# Reshaping a helical minibinder against a Sphingomonas DUF3617 protein

The target was a DUF3617 domain-containing protein from an unclassified Sphingomonas, and the sequence used may represent one domain of it. Its binding site was a broad, largely hydrophobic surface of strands, bordered by helices and loops and rich in methionine.

Target sequence: MNRIALAPIALAFALAACNQGPSVSLTNASPEEVAKAVDKAGANQKMKPGQWELKLEVIEIEGPGITPDMQAAMKAQGSRTDSKCVTKEDVDKPMSEILAGAPSSQCKFSKYSIQGGKVESEMSCPGPGGAMTIKSDATYTDESITAVAETNMTMPTGKAHSKMRISGKRTGECTTPAAPAKK

The starting binder was a 70-residue protein with three helices. Its third helix lay across the target's strands, while the first two met the surrounding rim.

Starting binder: EEEESEETEEEIREFFRKFNELMDKAEEEGSFAGVIDGMEDLMKEHPPNGPMQFLFYFSLAMAFVYAFLL

Co-folded model of the target and the binder:
Amino acid sequence: MNRIALAPIALAFALAACNQGPSVSLTNASPEEVAKAVDKAGANQKMKPGQWELKLEVIEIEGPGITPDMQAAMKAQGSRTDSKCVTKEDVDKPMSEILAGAPSSQCKFSKYSIQGGKVESEMSCPGPGGAMTIKSDATYTDESITAVAETNMTMPTGKAHSKMRISGKRTGECTTPAAPAKK
Amino acid sequence: EEEESEETEEEIREFFRKFNELMDKAEEEGSFAGVIDGMEDLMKEHPPNGPMQFLFYFSLAMAFVYAFLL
């Protein structure tokens, strides 16, 4: 049986195949539970240190009372482009520390998963004006990330929808000063 | 009608200017803790109406996406 007799080779291939990155899989979880699971799995360490170019684009905006002029303003003013030096300390920072005090205490993730360089999430938050749901899909490597996120809101005046795209790319060694570390 | 639209557009620009300052600070500090206090202040400065309520929740969604994906 050739399949069984190749244990040393299979072990080497298994190590290479098993080294596909961290994994997380949660359902019906709080943001705190997600952050702890991500930190325990080391999945918060997505970015390789270096100079990163980050972009968030507002793609779609629809809602009650939102005129075409308002849509244009939201797309222009809500979109952002950043360039930053990401340090090893930044990469090593736990997600639970990053999210400390975030407005997520009433949110719940129906799904949050990281597997094979893909992140999928579905989160629902109640709010004073109505329910909000966020669905996100991302693909990442050590040097890149691309993601699409869609939000749906139920408001007293009607339903609203938005879509955004996130992209990031490591361009090399840092060319800007790193922010001072804070502990 | 046109006068109201111009005031709303200016309010949207001012809202995002302040929101982006909060996000820049959060990225520098590596913590989104300060975003909560800043968003509460933004909500008080821009009391909910149709467009402004949408902006508030949309900005929360942007912050969550940024924090949980990146």
């Amino acid at each position: 049986m050739n399949r069984i007799a190749l244990a040393p080779i299979a072990l080497a291939f298994a190590l290479a195949a098993c080294n596909q990155g961290p994994s997380v899989s949660l359902t019906n979880a709080s943001p705190e539970e997600v952050a702890k699971a991500v930190d325990k799995a080391g999945a918060n360490q997505k970015m390789k240190p270096g100079q990163w170019e980050l972009k968030l684009e507002v793609i779609e905006i629809e809602g009650p009372g939102i005129t075409p002029d308002m849509q244009a303003a939201m797309k222009a003013q809500g979109s952002r482009t950043d360039s930053k030096c990401v340090t090893k300390e930044d990469v090593d920072k736990p997600m639970s520390e990053i999210l400390a005090g975030a407005p997520s205490s009433q949110c719940k993730f129906s799904k949050y998963s990281i597997q094979g360089g893909k992140v999928e999430s579905e989160m629902s938050c109640p709010g004073p004006g109505g329910a909000m749901t966020i669905k996100s899909d991302a693909t990442y490597t050590d040097e890149s990330i691309t993601a699409v996120a869609e939000t749906n809101m139920t408001m007293p005046t009607g339903k609203a929808h938005s879509k955004m795209r996130i992209s990031g790319k490591r361009t090399g060694e840092c060319t800007t000063p790193a922010a001072p570390a804070k502990k | 009608e046109e006068e109201e639209s111009e005031e709303t557009e200016e309010e949207i620009r001012e809202f995002f200017r302040k929101f982006n300052e909060l996000m820049d600070k959060a990225e520098e500090e590596g913590s989104f803790a300060g975003v909560i206090d800043g968003m509460e202040d933004l909500m008080k400065e821009h009391p909910p109406n149709g467009p402004m309520q949408f902006l508030f929740y949309f900005s929360l969604a942007m912050a969550f996406v940024y924090a949980f994906l990146l």

A script chose the changes, making each mutant from the best design so far, here called the template. All structures and binding outcomes below came from computation, and none was measured.

## 1. Asn20Ser

Judged against the template, Asn20Ser conferred no real change in predicted binding. In the binder's first helix, Asn20 had hydrogen-bonded to target Arg80 and the backbone of target Gln77. The shorter serine lost those bonds and only grazed Arg80, which suggests they contributed little, perhaps because water can satisfy the same groups. The starting design remained the template.

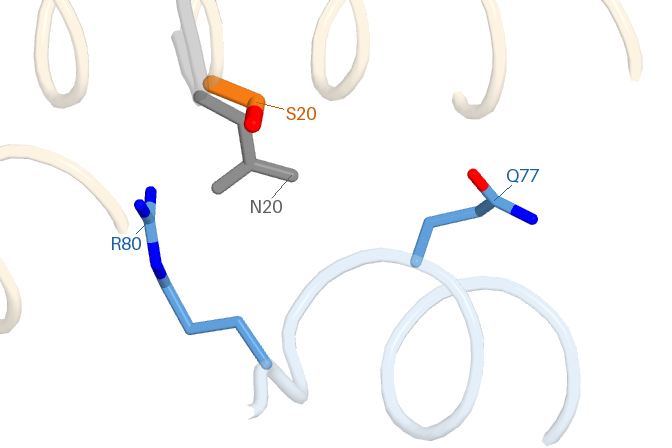
Asn20Ser, with the old side chain in gray, the new one in orange, and target Gln77 and Arg80 in blue. Throughout, dashed lines are the polar contacts of just the one model drawn; a bond that most other predictions lack is treated as absent in the text.

## 2. Ala61Thr/Met62Ala/Phe64Asn

With Ala61Thr/Met62Ala/Phe64Asn, predicted binding stayed put. All three positions lie in the binder's third helix. Thr61 kept target Ile134 and traded Thr151 for Met164, while Ala62 kept target Met164 but lost Leu56 and Gly78. Phe64 had rested against target Ser104, Cys107, Met123 and Ile134, whereas asparagine reached only Pro103.

The binder also shifted, and its Phe68 lost target Leu99 and Phe109. The contacts do not explain why so much lost packing cost so little. The changes were not kept.

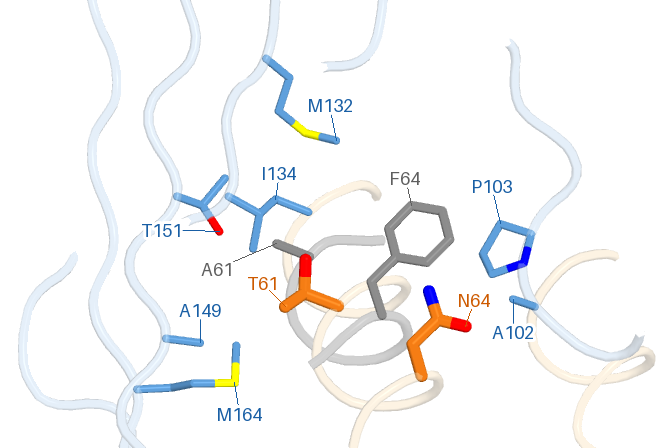
Phe64Asn and Ala61Thr near target Pro103, Ile134, Thr151 and Met164.

## 3. Arg13Asn

For Arg13Asn, computed binding to the target was steady. Both side chains leaned on target Gln77 from the first helix, so arginine's length and charge seemed unnecessary there. The template stayed as it was.

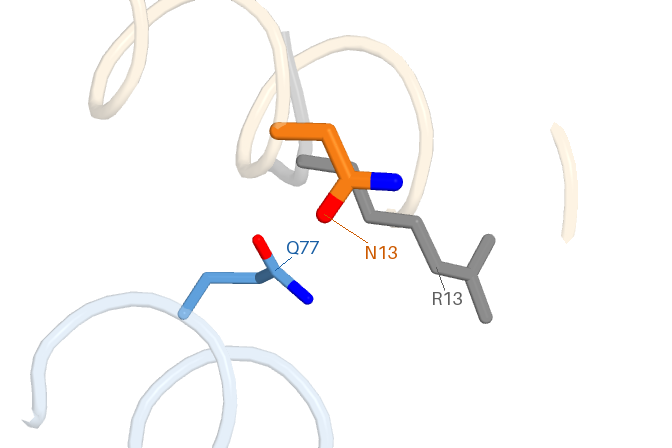
Arg13Asn beside target Gln77.

## 4. Gly30Leu

The Gly30Leu mutant was expected to bind the target more avidly than the template. Gly30, in the loop between the binder's first two helices, had only brushed target Lys93 and Ile98. Leucine settled against target Asp90 and Lys93, and its backbone hydrogen-bonded to Lys93.

Even charged residues offer nonpolar surface along their carbon chains, and leucine probably covered some that glycine, with no side chain, could not. This mutant became the template.

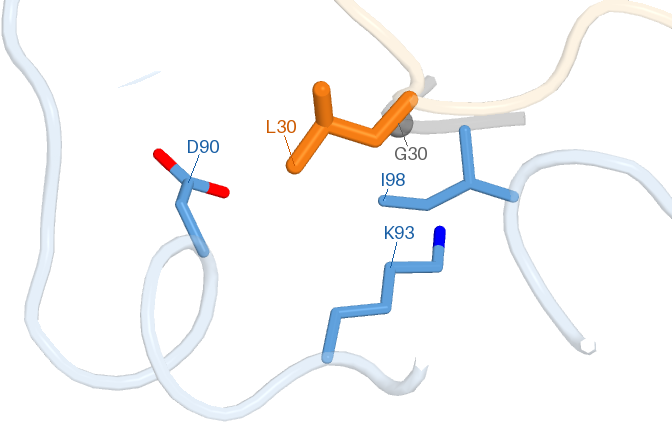
Gly30Leu with target Asp90, Lys93 and Ile98.

## 5. Phe16Met/Glu27Ser/Glu28Asp

Compared with the template, Phe16Met/Glu27Ser/Glu28Asp left modelled binding about the same. Along the first helix, Met16 held target Gln77 but let go of Met74 and Gly78. Ser27 kept a backbone hydrogen bond to target Lys84, and Asp28 drew back from target Ala179.

Removing Glu27 cost a salt bridge with target Arg80, but also took a negative charge away from target Asp82, so the two effects may have cancelled. None of the changes was carried forward.

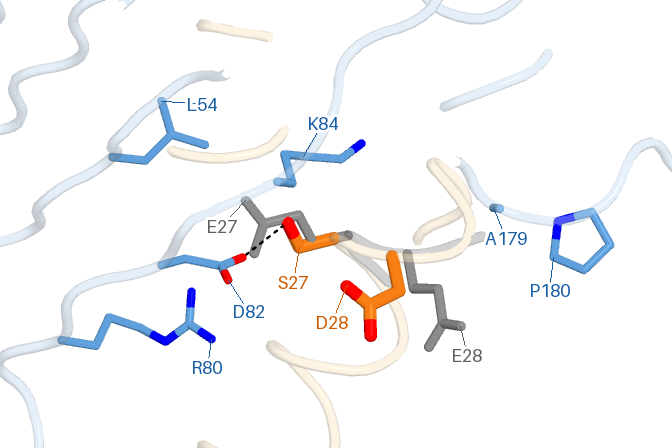
Glu27Ser and Glu28Asp near target Arg80, Asp82, Lys84 and Ala179.

## 6. Ala33Leu/Leu69Lys

With Ala33Leu/Leu69Lys, predicted binding went down. Ala33, in the second helix, had sat against target Gly101. Leu69, at the end of the third, had lightly touched target Ala138, Ile145, Ala147 and Ile166.

The mutant could not be placed reliably on the target, leaving no new contacts to read. Leucine may have crowded the target's loop, or lysine may have brought a charge into nonpolar surroundings. Both were dropped.

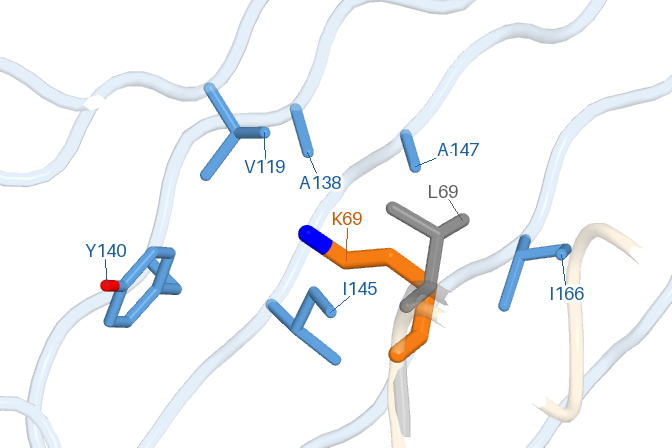
Leu69Lys with target Val119, Ala138, Ile145 and Ile166.

## 7. Leu55Asn/Ala61Gln

For Leu55Asn/Ala61Gln, computed binding was lower. Leu55 had nestled against target Met74, which asparagine scarcely reached. Gln61 kept alanine's contacts with target Ile134 and Thr151, added Met164, and hydrogen-bonded to Thr151 and Ser162. Elsewhere, contacts with target Ile66, Gly101 and Met155 were lost.

Both changes put amides on the greasy face of the third helix, where new hydrogen bonds may not have repaid the cost of shedding water. Either could have been responsible, and the template was retained.

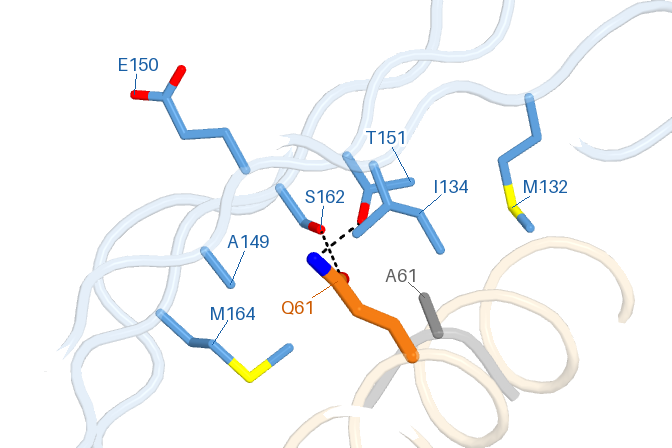
Ala61Gln among target Ile134, Thr151, Ser162 and Met164.

## 8. Phe32Met/Tyr57Phe

The Phe32Met/Tyr57Phe mutant was predicted to bind much as the template did. In the second helix, Met32 kept the backbone hydrogen bond to target Ile98, while its packing moved from Ile98 to Leu99. In the third, Phe57 stayed on target Met153 and exchanged Pro128 for Met132. Both positions still offered hydrophobic bulk, which may explain the even trade. Neither change was adopted.

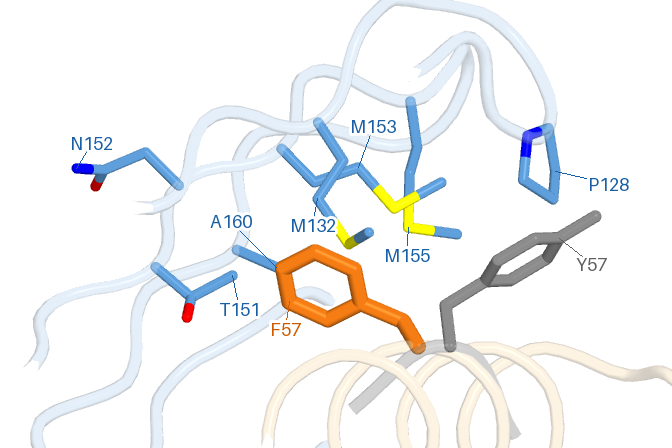
Tyr57Phe beside target Pro128, Met132 and Met153.

## 9. Ile12Pro/Phe16Tyr/Leu70Trp

Judged against the template, Ile12Pro/Phe16Tyr/Leu70Trp conferred greatly diminished predicted binding. Ile12 had lain against target Met70, Ala73 and Met74, and Phe16 against target Met74, Gln77 and Gly78. The binder's terminal Leu70 had just skimmed target Met47 and Leu54.

No trustworthy arrangement of the complex emerged. Proline is a natural suspect because it interrupts a helix's backbone hydrogen bonding, but the added hydroxyl or the bulky tryptophan could also have interfered. The mutant was discarded.

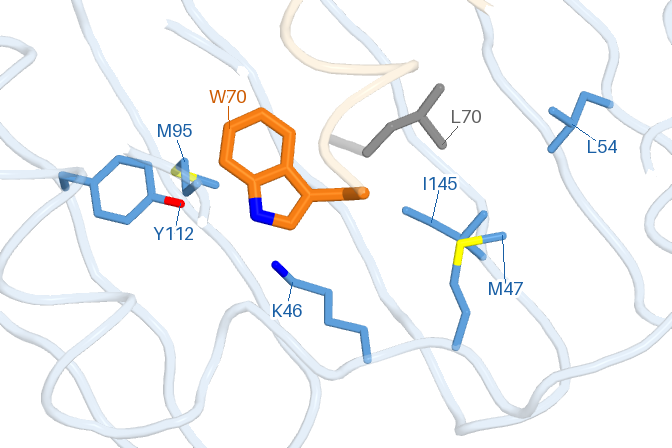
Leu70Trp, laid onto the earlier design's pose, near target Met47, Leu54 and Ile145.

## 10. Tyr66Thr

With Tyr66Thr, modelled binding held level. The third-helix tyrosine had rested on target Leu56, which threonine hardly touched, and binder Phe68 lost target Pro31 and Val34. The large ring appeared dispensable in this setting, but removing it offered no gain, and Tyr66 stayed.

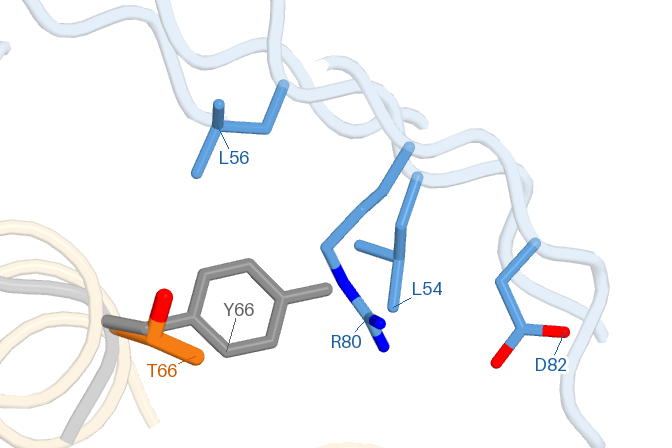
Tyr66Thr with target Leu54, Leu56, Arg80 and Asp82.

## 11. Ile36Phe/Phe54Leu/Ala67Ile

For Ile36Phe/Phe54Leu/Ala67Ile, predicted binding was higher. In the second helix, Phe36 covered target Ala102 and Pro103, as isoleucine had. In the third, Leu54 kept target Ile61, Ile66 and Ala160 and gained Gly63, but gave up Met74, Met153 and Met155. Ile67 pressed against target Ile98, where alanine had only grazed Leu99.

Binder Phe58 also moved from target Val58 and Met164 toward Thr151, Met153 and Ala160, and binder Phe32 lost its backbone bond to target Ile98. Redistributing hydrophobic bulk may have improved the fit, though no single change can take the credit. All three entered the template.

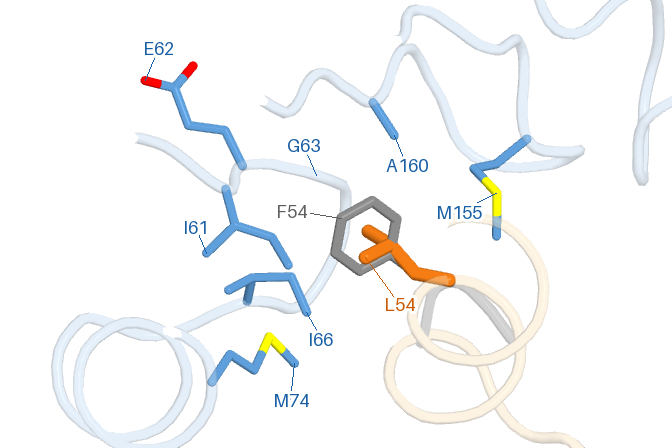
Phe54Leu among target Ile61, Gly63, Ile66 and Ala160.

## 12. Gln53Leu/Met62Val

The Gln53Leu/Met62Val mutant was expected to bind more avidly than the template. Leu53 kept target Met155 but lost Pro128, and Val62 met target Leu56 and Met164 just as methionine had. Nearby in the third helix, Leu54 and Tyr57 both gained target Met155, while Phe58 left target Thr151, Met153 and Ala160 and returned to Val58.

A snugger nonpolar cluster around target Met155 is one plausible reason, although the changes were not tested separately. This mutant became the template.

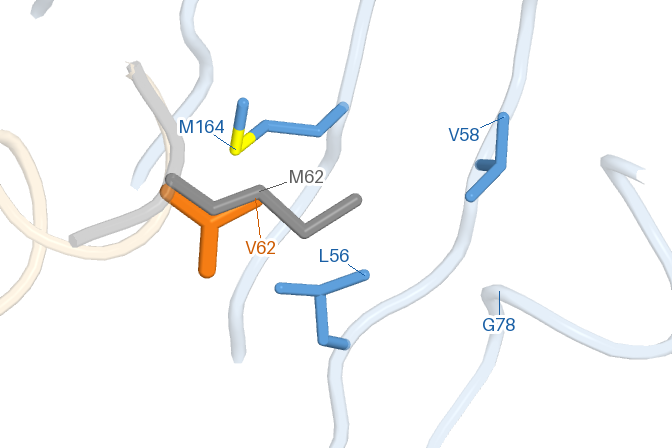
Met62Val with target Leu56, Val58, Gly78 and Met164.

## 13. Tyr57Leu

Relative to the template, Tyr57Leu sharply diminished predicted binding. Tyrosine had spanned target Gly127, Met132, Met153 and Met155 and hydrogen-bonded to the backbone of Pro128. Leucine retained only Met132 and Met153, and binder Tyr66 lost target Ile166.

Since phenylalanine had been tolerated in mutant 8, the reach and flat face of an aromatic ring probably mattered, perhaps helped here by the hydrogen bond. Tyr57 was kept.

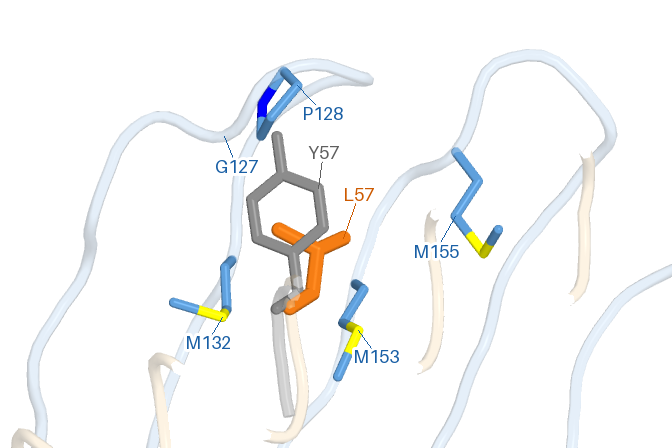
Tyr57Leu beside target Gly127, Pro128, Met132, Met153 and Met155.

## 14. Leu55Val/Leu69Asn

With Leu55Val/Leu69Asn, computed binding stayed put. Val55 preserved the nonpolar contact with target Met74. Leu69, which in this template lay against target Val119, Ser136, Asp137 and Ala138, gave way to an asparagine hydrogen-bonded to Ser136. That bond may have offset the lost packing. The template did not change.

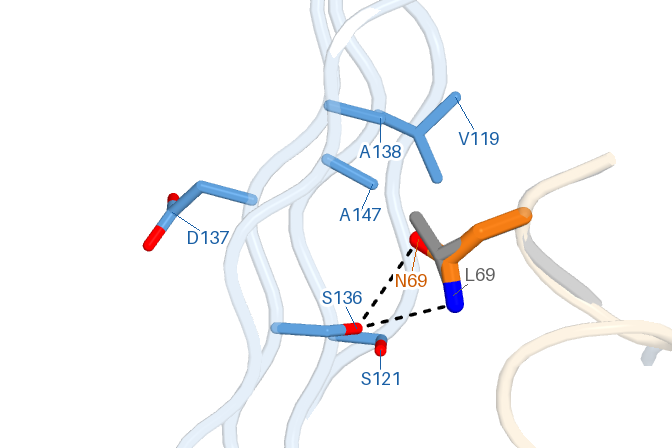
Leu69Asn near target Val119, Ser136, Asp137 and Ala138.

## 15. Phe64Tyr

For Phe64Tyr, predicted binding was steady. The ring stayed against target Ser104, Met123 and Ile134, added Cys107 and Cys125, and now hydrogen-bonded to the backbone of Pro103. Meanwhile binder Tyr57 lost target Met155 and binder Tyr66 lost target Leu56, so local gains may have been balanced elsewhere. Phe64 remained.

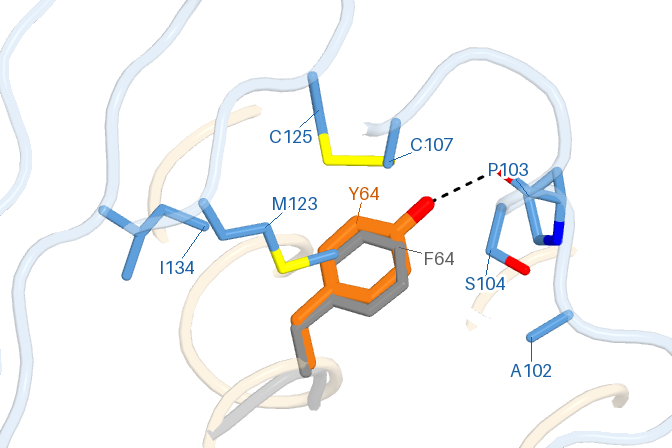
Phe64Tyr among target Pro103, Ser104, Cys107, Met123 and Cys125.

## 16. Phe16Tyr/Tyr66Thr/Leu69Asn

The Phe16Tyr/Tyr66Thr/Leu69Asn mutant was expected to bind far less avidly than the template. Tyr16 kept target Gln77 and Gly78 but lost Met74. Thr66 made no lasting contact where tyrosine had met target Leu56 and Ile166, and Asn69 only skimmed the surface, without its bond to target Ser136. The whole binder shifted.

Tyr66Thr and Leu69Asn had each been tolerated in other settings. That casts suspicion on Phe16Tyr, but weakening two neighboring contacts at once could also have loosened the third helix. The changes were dropped.

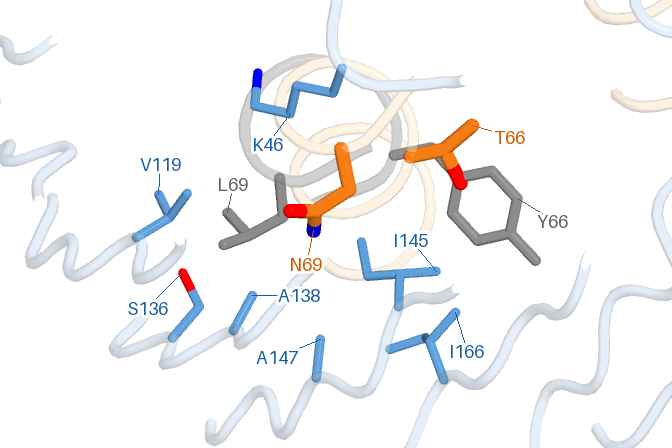
Leu69Asn and Tyr66Thr with target Val119, Ser136, Ala138 and Ile166.

## 17. Ala33Leu/Tyr57Phe

Judged against the template, Ala33Leu/Tyr57Phe conferred much weaker predicted binding. Ala33 had touched target Gly101, and Tyr57 had bonded to the backbone of target Pro128 while lying across the nearby methionines. The mutant's placement was too uncertain to show what replaced these contacts.

Ala33Leu was also present in mutant 6, which likewise could not be placed, suggesting little room beside target Gly101. It was never tried alone, however, and the tyrosine hydroxyl may have mattered in this template. Neither change was kept.

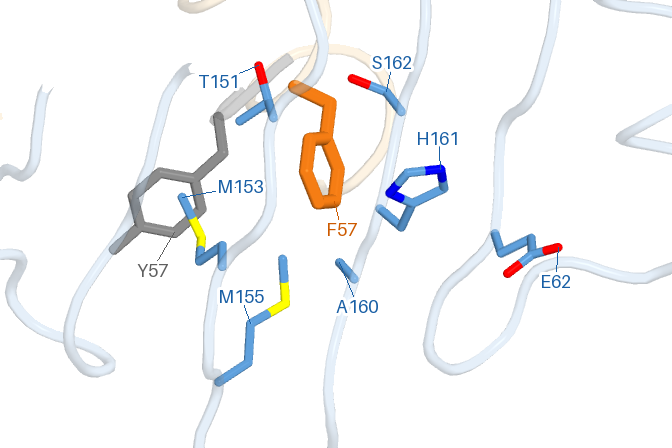
Tyr57Phe near target Thr151, Met153, Met155 and Ala160.

## The final design

The best design was mutant 12, which carried Gly30Leu/Ile36Phe/Gln53Leu/Phe54Leu/Met62Val/Ala67Ile. It was predicted to bind far better than the starting design, and its interface was modelled with confidence.

Final binder: EEEESEETEEEIREFFRKFNELMDKAEEELSFAGVFDGMEDLMKEHPPNGPMLLLFYFSLAVAFVYIFLL

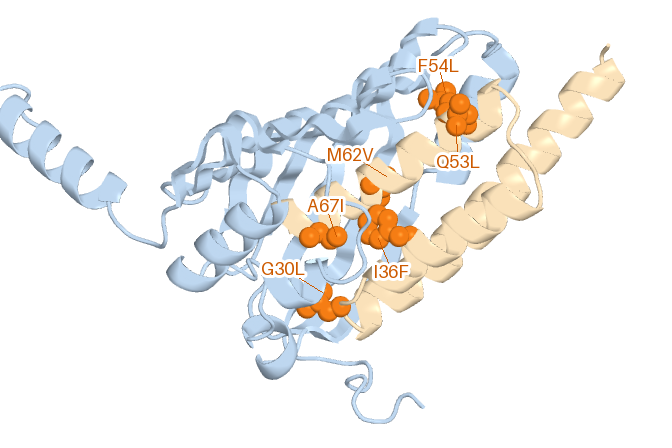
The final complex, with the target in pale blue, the binder in pale orange, and side chains that differ from the start as orange spheres.

## What this target wants from a binder

The predictions favored a hydrophobic third helix lying across the target's strands. The clearest preference was for an aromatic residue at binder position 57, where tyrosine reached target Pro128, Met132, Met153 and Met155. Binder Leu53 and Val62 helped as a pair, as did Phe36, Leu54 and Ile67 as a group, suggesting that fit counted for more than size. Binder Phe58 and Phe68 made broad nonpolar contacts but were never varied.

At the rim, the predictions favored leucine over glycine at binder position 30, the only change that helped on its own. Binder Ile12, Phe16 and Leu55 supplied nonpolar cover for target Met74. Polar positions 13, 20, 27 and 28 tolerated shorter side chains, and position 64 accepted both tyrosine and asparagine.

The change most clearly disfavored was leucine at binder position 57. Others were implicated only in combinations: extra bulk at 33, proline at 12, tyrosine at 16, amides at 55 and 61, lysine at 69, tryptophan at 70, and small polar residues at 66 and 69 together. New side-chain hydrogen bonds brought no predicted gain, and every improvement came from introducing or reshaping nonpolar side chains.